Q: The target is a thioesterase from a Planctomycetota bacterium: MDALALPAEHLTAHQPPALLVERALASTGSDGRVRLKAHGGLDALQLVEGMAQSLAVLMGVRMRRELGAGAASGMLVGAKDIVVARPARAGETVEVIASLMHELGPLQLYAVRALVGDDEIARGELKTARTS

The starting minibinder is: MRFDFDFDLSDLSPDMTEEELDKKVASALAKIFELRIEALKKAIESGDPEKTALWSSLIAAFLRGVEKFAELRNSERLKELLEELKRRAREAL

Folding the sequences together gives this model.
């Protein structure tokens, strides 16, 4: 975590205006569903960032359940087979579904999907590293 | 419409040494940094203050994350990468 960021206040979330995640909706083990914040439209790179931040949020939930406290921070260190079918339009509720596929050392590999209702607007595989 | 980009971390192996892992991660971080710098440049060129603020903040957060990860890994390679990325970020801002 960056020394200029408020570690606890960022919990599992990034600093505004960078923060794209509203909250986790569900978390089971290392999997989950996360809702992104209200937005005026999210282009392809913003959707990938939203999916990556969703992983950090889910990691934070896992830490609080396992350790009783703490906030996760992490960073995107890889992306593979990313497909963005379309941008999110202004006002659409975007939810991210994430599943942990592998852990290796400090790295985690996740399968991710971004949904608007039943429509999958993006998907791929993201690699993250904990920084806390 | 389809949007693909690929980062070179496709082959993680249990046999991989710590140094090999850090080398692959450093390469991936450099590529991610360049993508974010390009997003910032496009936002500035298009006169989009909201996206400019977003990508500036994300680049700063990214550099802070690299710093923390380099400390966690106790890796001179990642520390050297951090200093190079900081210089490039200052040149872009």
């Amino acid at each position: 975590m960056d020394a200029l960021a408020l570690p606890a206040e960022h919990l599992t979330a990034h600093q505004p205006p960078a923060l794209l995640v509203e909250r986790a909706l569900a978390s089971t083990g290392s999997d989950g569903r996360v809702r992104l914040k209200a937005h005026g439209g999210l282009d392809a790179l913003q959707l990938v960032e939203g999916m990556a931040q969703s992983l950090a949020v889910l990691m934070g939930v896992r830490m609080r359940r396992e350790l009783g406290a703490g906030a996760a921070s992490g960073m995107l260190v890889g992306a593979k087979d990313i497909v963005v079918a379309r941008p999110a339009r202004a006002g659409e509720t975007v939810e991210v579904i994430a599943s942990l596929m592998h852990e290796l050392g400090p790295l985690q590999l996740y399968a991710v999907r971004a949904l608007v209702g039943d429509d999958e607007i993006a998907r791929g595989e993201l690699k993250t590293a904990r920084t806390s | 419409m389809r949007f693909d980009f690929d980062f070179d971390l496709s082959d993680l192996s249990p046999d991989m040494t710590e140094e090999e892992l850090d080398k692959k991660v450093a390469s991936a971080l450099a590529k991610i940094f360049e993508l974010r710098i390009e997003a910032l440049k496009k936002a500035i060129e298009s006169g989009d203050p909201e996206k400019t603020a977003l990508w500036s903040s994300l680049i700063a957060a990214f550099l802070r994350g690299v710093e923390k990860f380099a400390e966690l890994r106790n890796s001179e390679r990642l520390k050297e990468l951090l200093e190079e990325l900081k210089r490039r970020a200052r040149e872009a801002l």

A: Structures and outcomes here are computed, not measured, with each effect judged by a prediction model's interface score.

Q: What happens with K to Y at position 51 and R to M at position 64 of the binder?

A: The pair is inferior by the score. K51 forms a salt bridge with target D43; tyrosine hydrogen-bonds there and touches Q46, but lacks the charge. Position 64 has no stable contact either way. Losing the charge pair may be the cost, though neither mutation is tested alone.

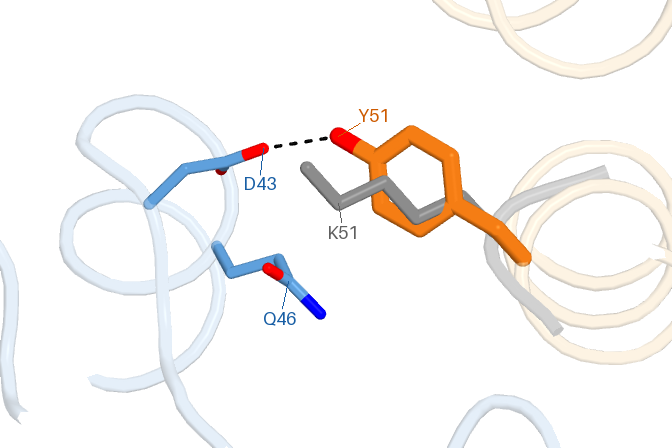
K to Y at position 51 near target D43 and Q46, with the old side chain gray, the new orange and target residues blue. These views use one predicted model apiece and draw its polar contacts as dashes; the description keeps to bonds found in a majority of the models.

Q: And F to I at position 5 with S to M at position 57?

A: They score level with the parent. Isoleucine keeps target A79 but gives up L45, V48 and I82, while methionine adds target P16 to P17 and A18. The changes may cancel, or both may matter little.

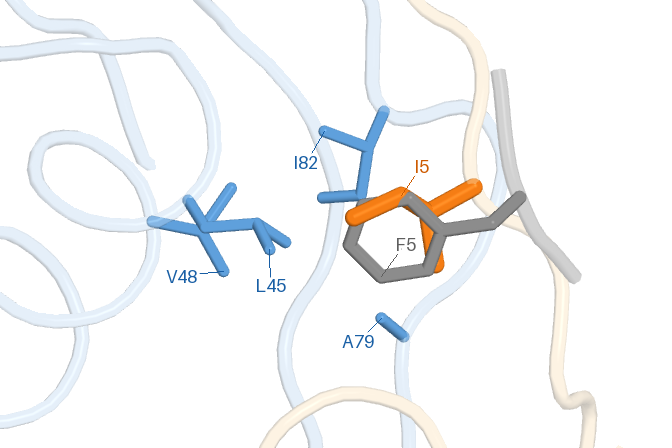
F to I at position 5, with target L45, V48, A79 and I82.

Q: What about F to W at position 69?

A: By the score, it is inferior. The larger ring reaches target R130 and T131 but leaves M75, suggesting that phenylalanine fits better against that hydrophobic side chain.

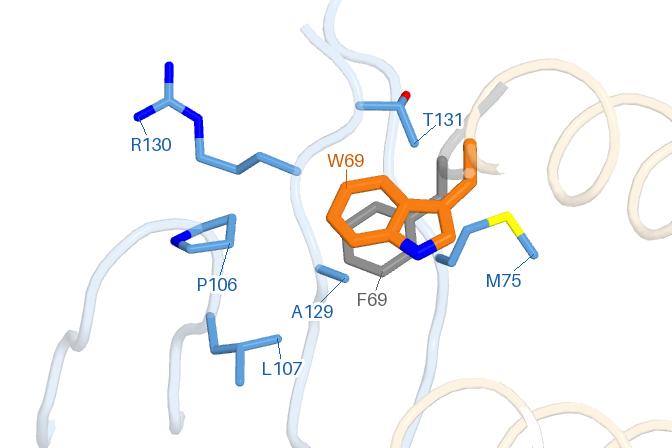
F to W at position 69, with target M75, P106, A129 and T131.

Q: How do F to W at position 3 and R to E at position 73 fare?

A: This trial is inferior to the parent. W3 stays on target A44 and L45 and trades V84 for I82. E73 loses arginine's contact with target P106. Either mutation could be responsible.

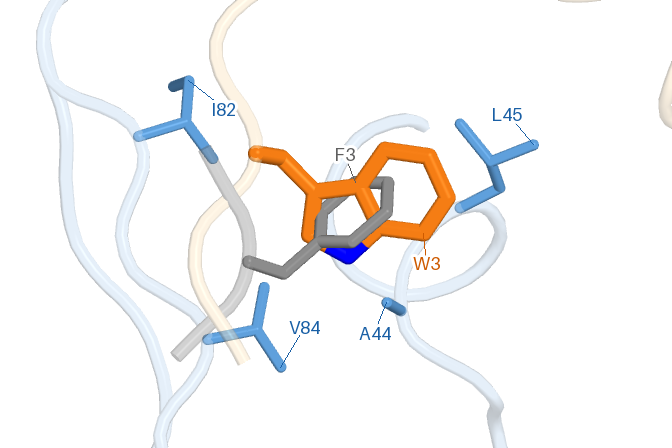
F to W at position 3, with target A44, L45, I82 and V84.

Q: Does D to E at position 6 matter?

A: It scores as inferior. The longer side chain settles against target K80, but neighbouring binder residues lose packing on target V48 and V77 and a backbone hydrogen bond to A79. The loop may be displaced.

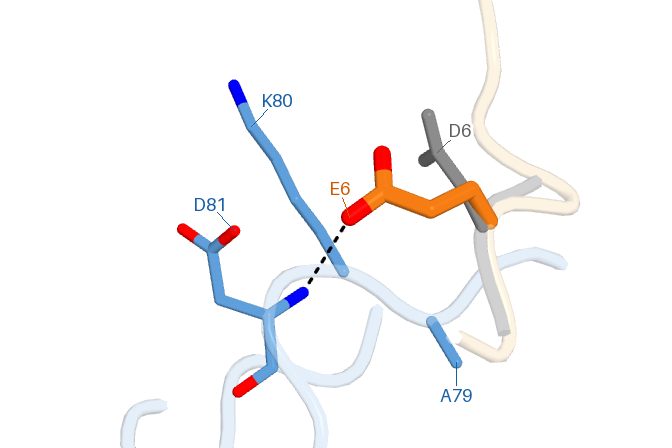
D to E at position 6, with target A79, K80 and D81.

Q: What of R to M at position 2, R to K at position 36, R to L at position 64 and V to A at position 66?

A: The score is essentially unchanged. Position 2 lets go of target V83, while K36 preserves the salt bridge to target E49. Positions 64 and 66 make little or no contact before or after.

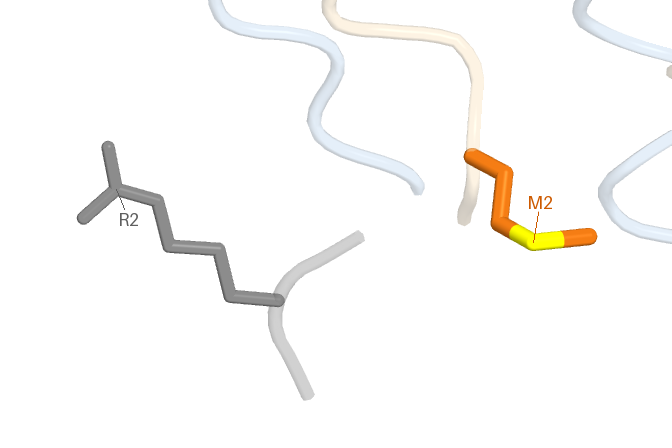
R to M at position 2, with the old binder laid onto the new pose.

Q: And F to R at position 7, L to I at position 29, A to I at position 39 and R to M at position 73?

A: Together they are inferior by the score. I39 gains packing on target L45, but R7 leaves target G78 and A79, I29 loses target V77, and M73 only grazes target P106. The blame cannot be apportioned.

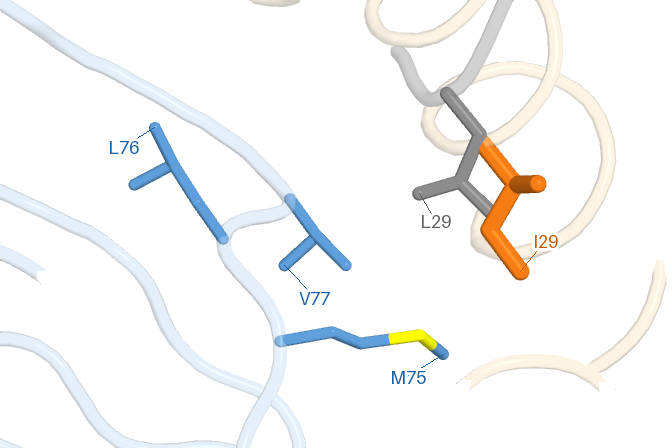
L to I at position 29, with target M75, L76 and V77.

Q: What do F to V at position 5 and R to A at position 64 do?

A: The result is comparable to the parent. Valine gives up the ring's packing and makes a backbone hydrogen bond with target A79; position 64 still has no lasting contact. The ring at position 5 again looks dispensable.

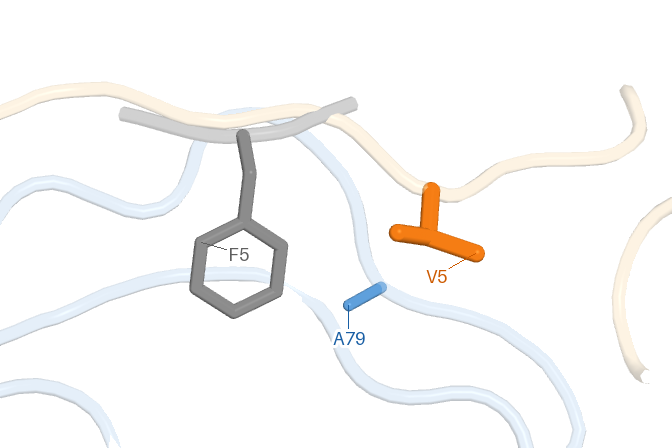
F to V at position 5 near target A79, with the old binder overlaid on the new pose.

Q: How about K to R at both positions 51 and 68?

A: It is neither superior nor inferior. R51 retains the salt bridge to target D43 and adds a hydrogen bond to Q46. R68 exchanges packing on target T131 for a hydrogen bond to S73. The starting design remains the parent.

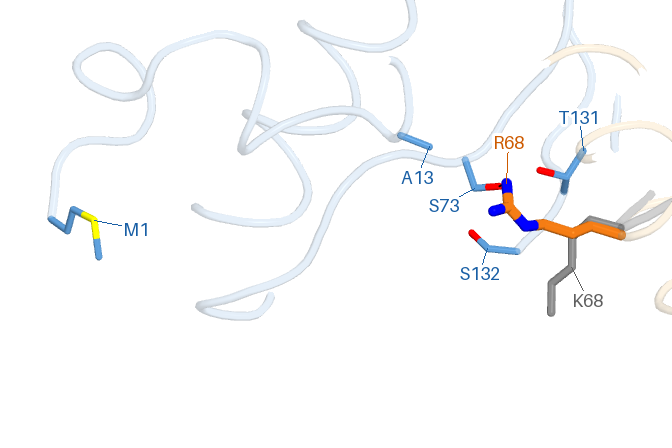
K to R at position 68, with target A13, S73 and T131.

Q: And L to V at position 58?

A: This is superior by the score and becomes the parent. Valine touches target A18 and E49 just as leucine does, so those contacts do not explain the gain. A smaller side chain may seat the second helix more comfortably, although the binder's opening loop also shifts.

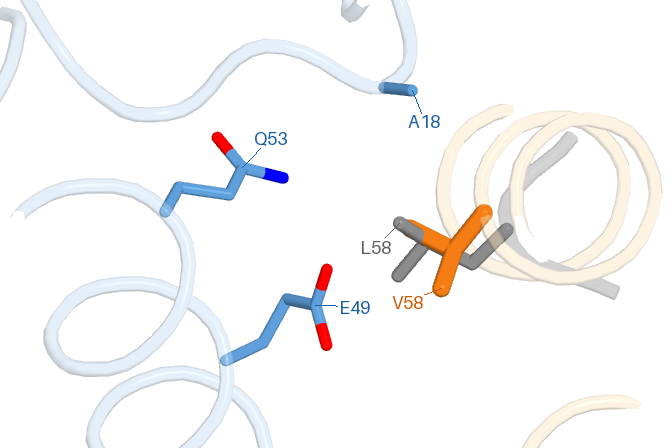
L to V at position 58, with target A18, E49 and Q53.

Q: What follows from F to Y at position 7?

A: It scores about even with the new parent. There, F7 lies against target L107 and K127, whereas tyrosine merely brushes G78. Those loop contacts apparently count for little.

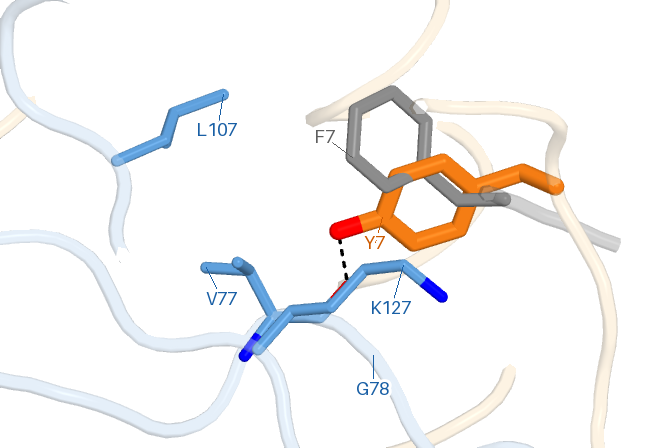
F to Y at position 7, with target G78, L107 and K127.

Q: What about R to Y at position 2 with K to H at position 68?

A: The score holds steady, and the parent stays. Position 2 swaps a salt bridge with target D81 for packing on A44 and V84 through P87. H68 keeps the contact with target T131. Broader contact need not improve a design.

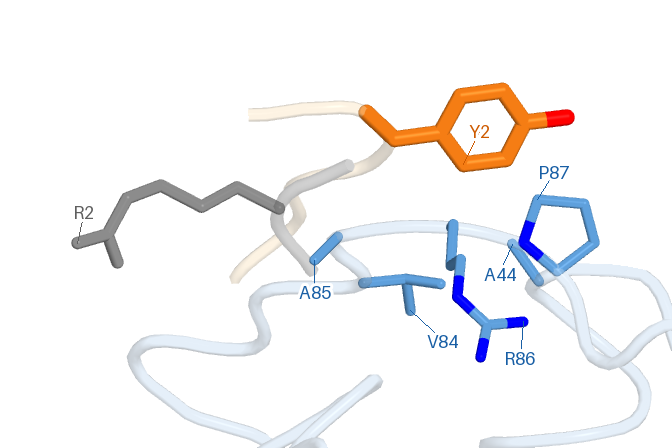
R to Y at position 2 near target A44 and V84 through P87, with the old binder overlaid on the new pose.

Q: And F to L at position 5 with L to F at position 54?

A: The pair is superior by the score, and both carry forward. F54 keeps target A18, L20 and Q46 and extends to E49, while binder A61 gains target H14. L5 retains only packing on target A79. The ring at 54 plausibly fills its site better, but its effect is not isolated.

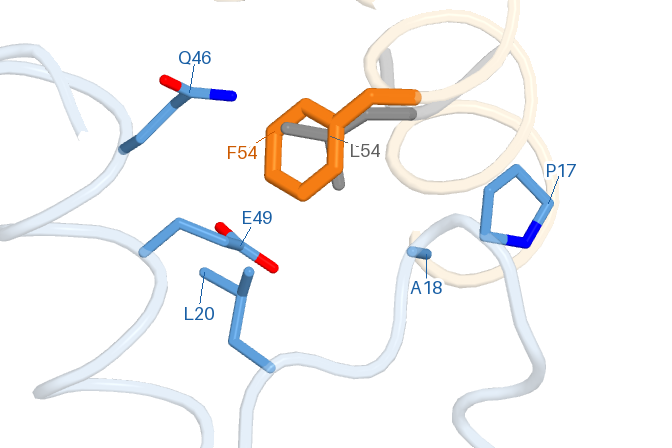
L to F at position 54, with target A18, L20, Q46 and E49.

Q: What happens with F to L at position 54, W to K at position 55, A to D at position 61 and F to L at position 69?

A: The design is far inferior by the score, and the model cannot place it reliably. In the parent, these residues cover a stretch of target including H14, A18, L20, L45 and M75. Removing three aromatic rings and putting two charges at packed positions probably spoils the fit, though no new contacts are available to confirm that.

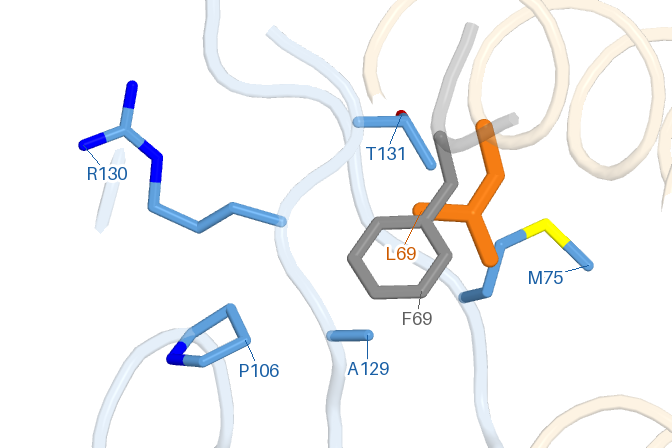
F to L at position 69, with target M75, P106 and A129.

Q: How do F to A at position 54 and V to I at position 58 compare?

A: They are inferior to the parent. Alanine scarcely reaches target P17 and A18 and loses L20, Q46 and E49. I58 has the same partners as valine. The vacated space is a likely cause, but extra bulk at 58 could contribute.

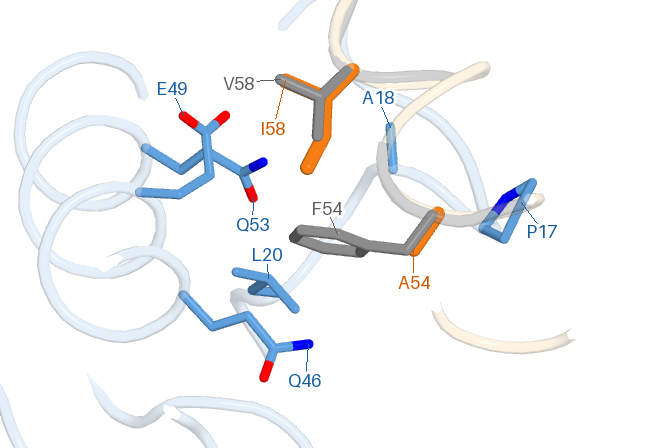
F to A at position 54 and V to I at position 58, with target A18, L20, Q46 and E49.

Q: And M to K at position 1?

A: It is on a par with the parent and is not kept. Methionine only skims the target; lysine hydrogen-bonds to target V84 through its backbone, which requires no particular side chain.

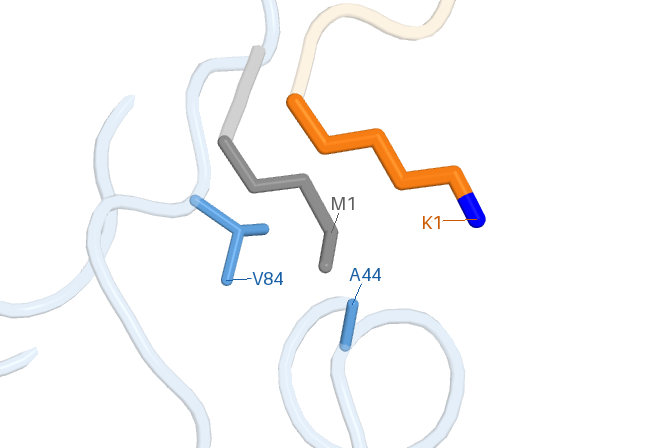
M to K at position 1, with target A44 and V84.

Q: What of L to F at position 12, L to N at position 29, L to I at position 35 and R to Y at position 36?

A: The score rates this set superior, and all four are kept. I35 newly meets target L45, and Y36 replaces the salt bridge to target E49 with a hydrogen bond and packing. F12 keeps target L107 but loses L104, and N29 largely withdraws from target M75 and V77. Meanwhile, binder V25 and A28 reach target V77, and binder F62 reaches target M75. The first helix may be reseated, with no single mutation earning the credit.

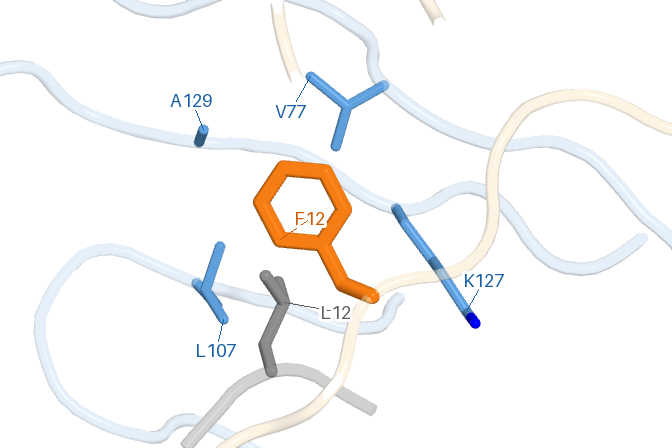
L to F at position 12 near target V77, L107 and K127, with the old binder overlaid on the new pose.

Q: Which design is best overall?

A: That one, far superior to the start by the score and with a confidently predicted interface. It carries L5, F12, N29, I35, Y36, F54 and V58: MRFDLDFDLSDFSPDMTEEELDKKVASANAKIFEIYIEALKKAIESGDPEKTAFWSSVIAAFLRGVEKFAELRNSERLKELLEELKRRAREAL

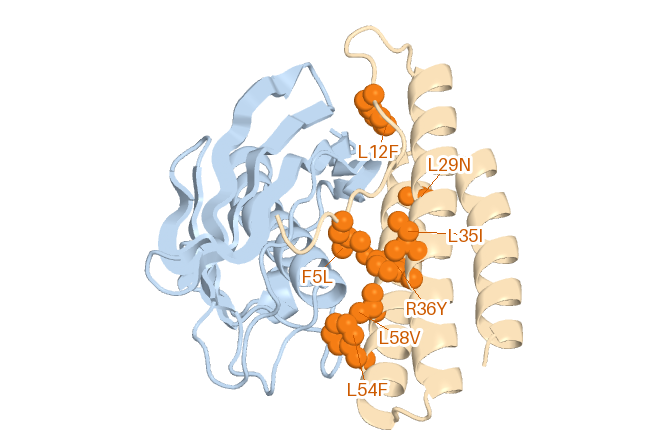
The final complex, target pale blue and binder pale orange, with side chains that differ from the start as orange spheres.

Q: What does this target want from a binder?

A: The predictions favor a largely hydrophobic face across two helices. On the second, that means aromatic F54 against target A18, L20 and Q46, compact V58 against target A18 and E49, W55 on target L45, and F62 and F69 on target M75. A positive side chain at 51 suits target D43.

On the first helix, they favor aliphatic residues at 25, 28, 32 and 35 against target V77, L76 and L45, with a hydrogen-bond donor at 36 for target E49.

The opening loop tolerates several substitutions, though glutamate at 6 is disfavored. So is tryptophan at 69. On the weaker evidence of combined mutations, the predictions also argue against alanine at 54, losing the charge at 51, and adding charges at 55 and 61.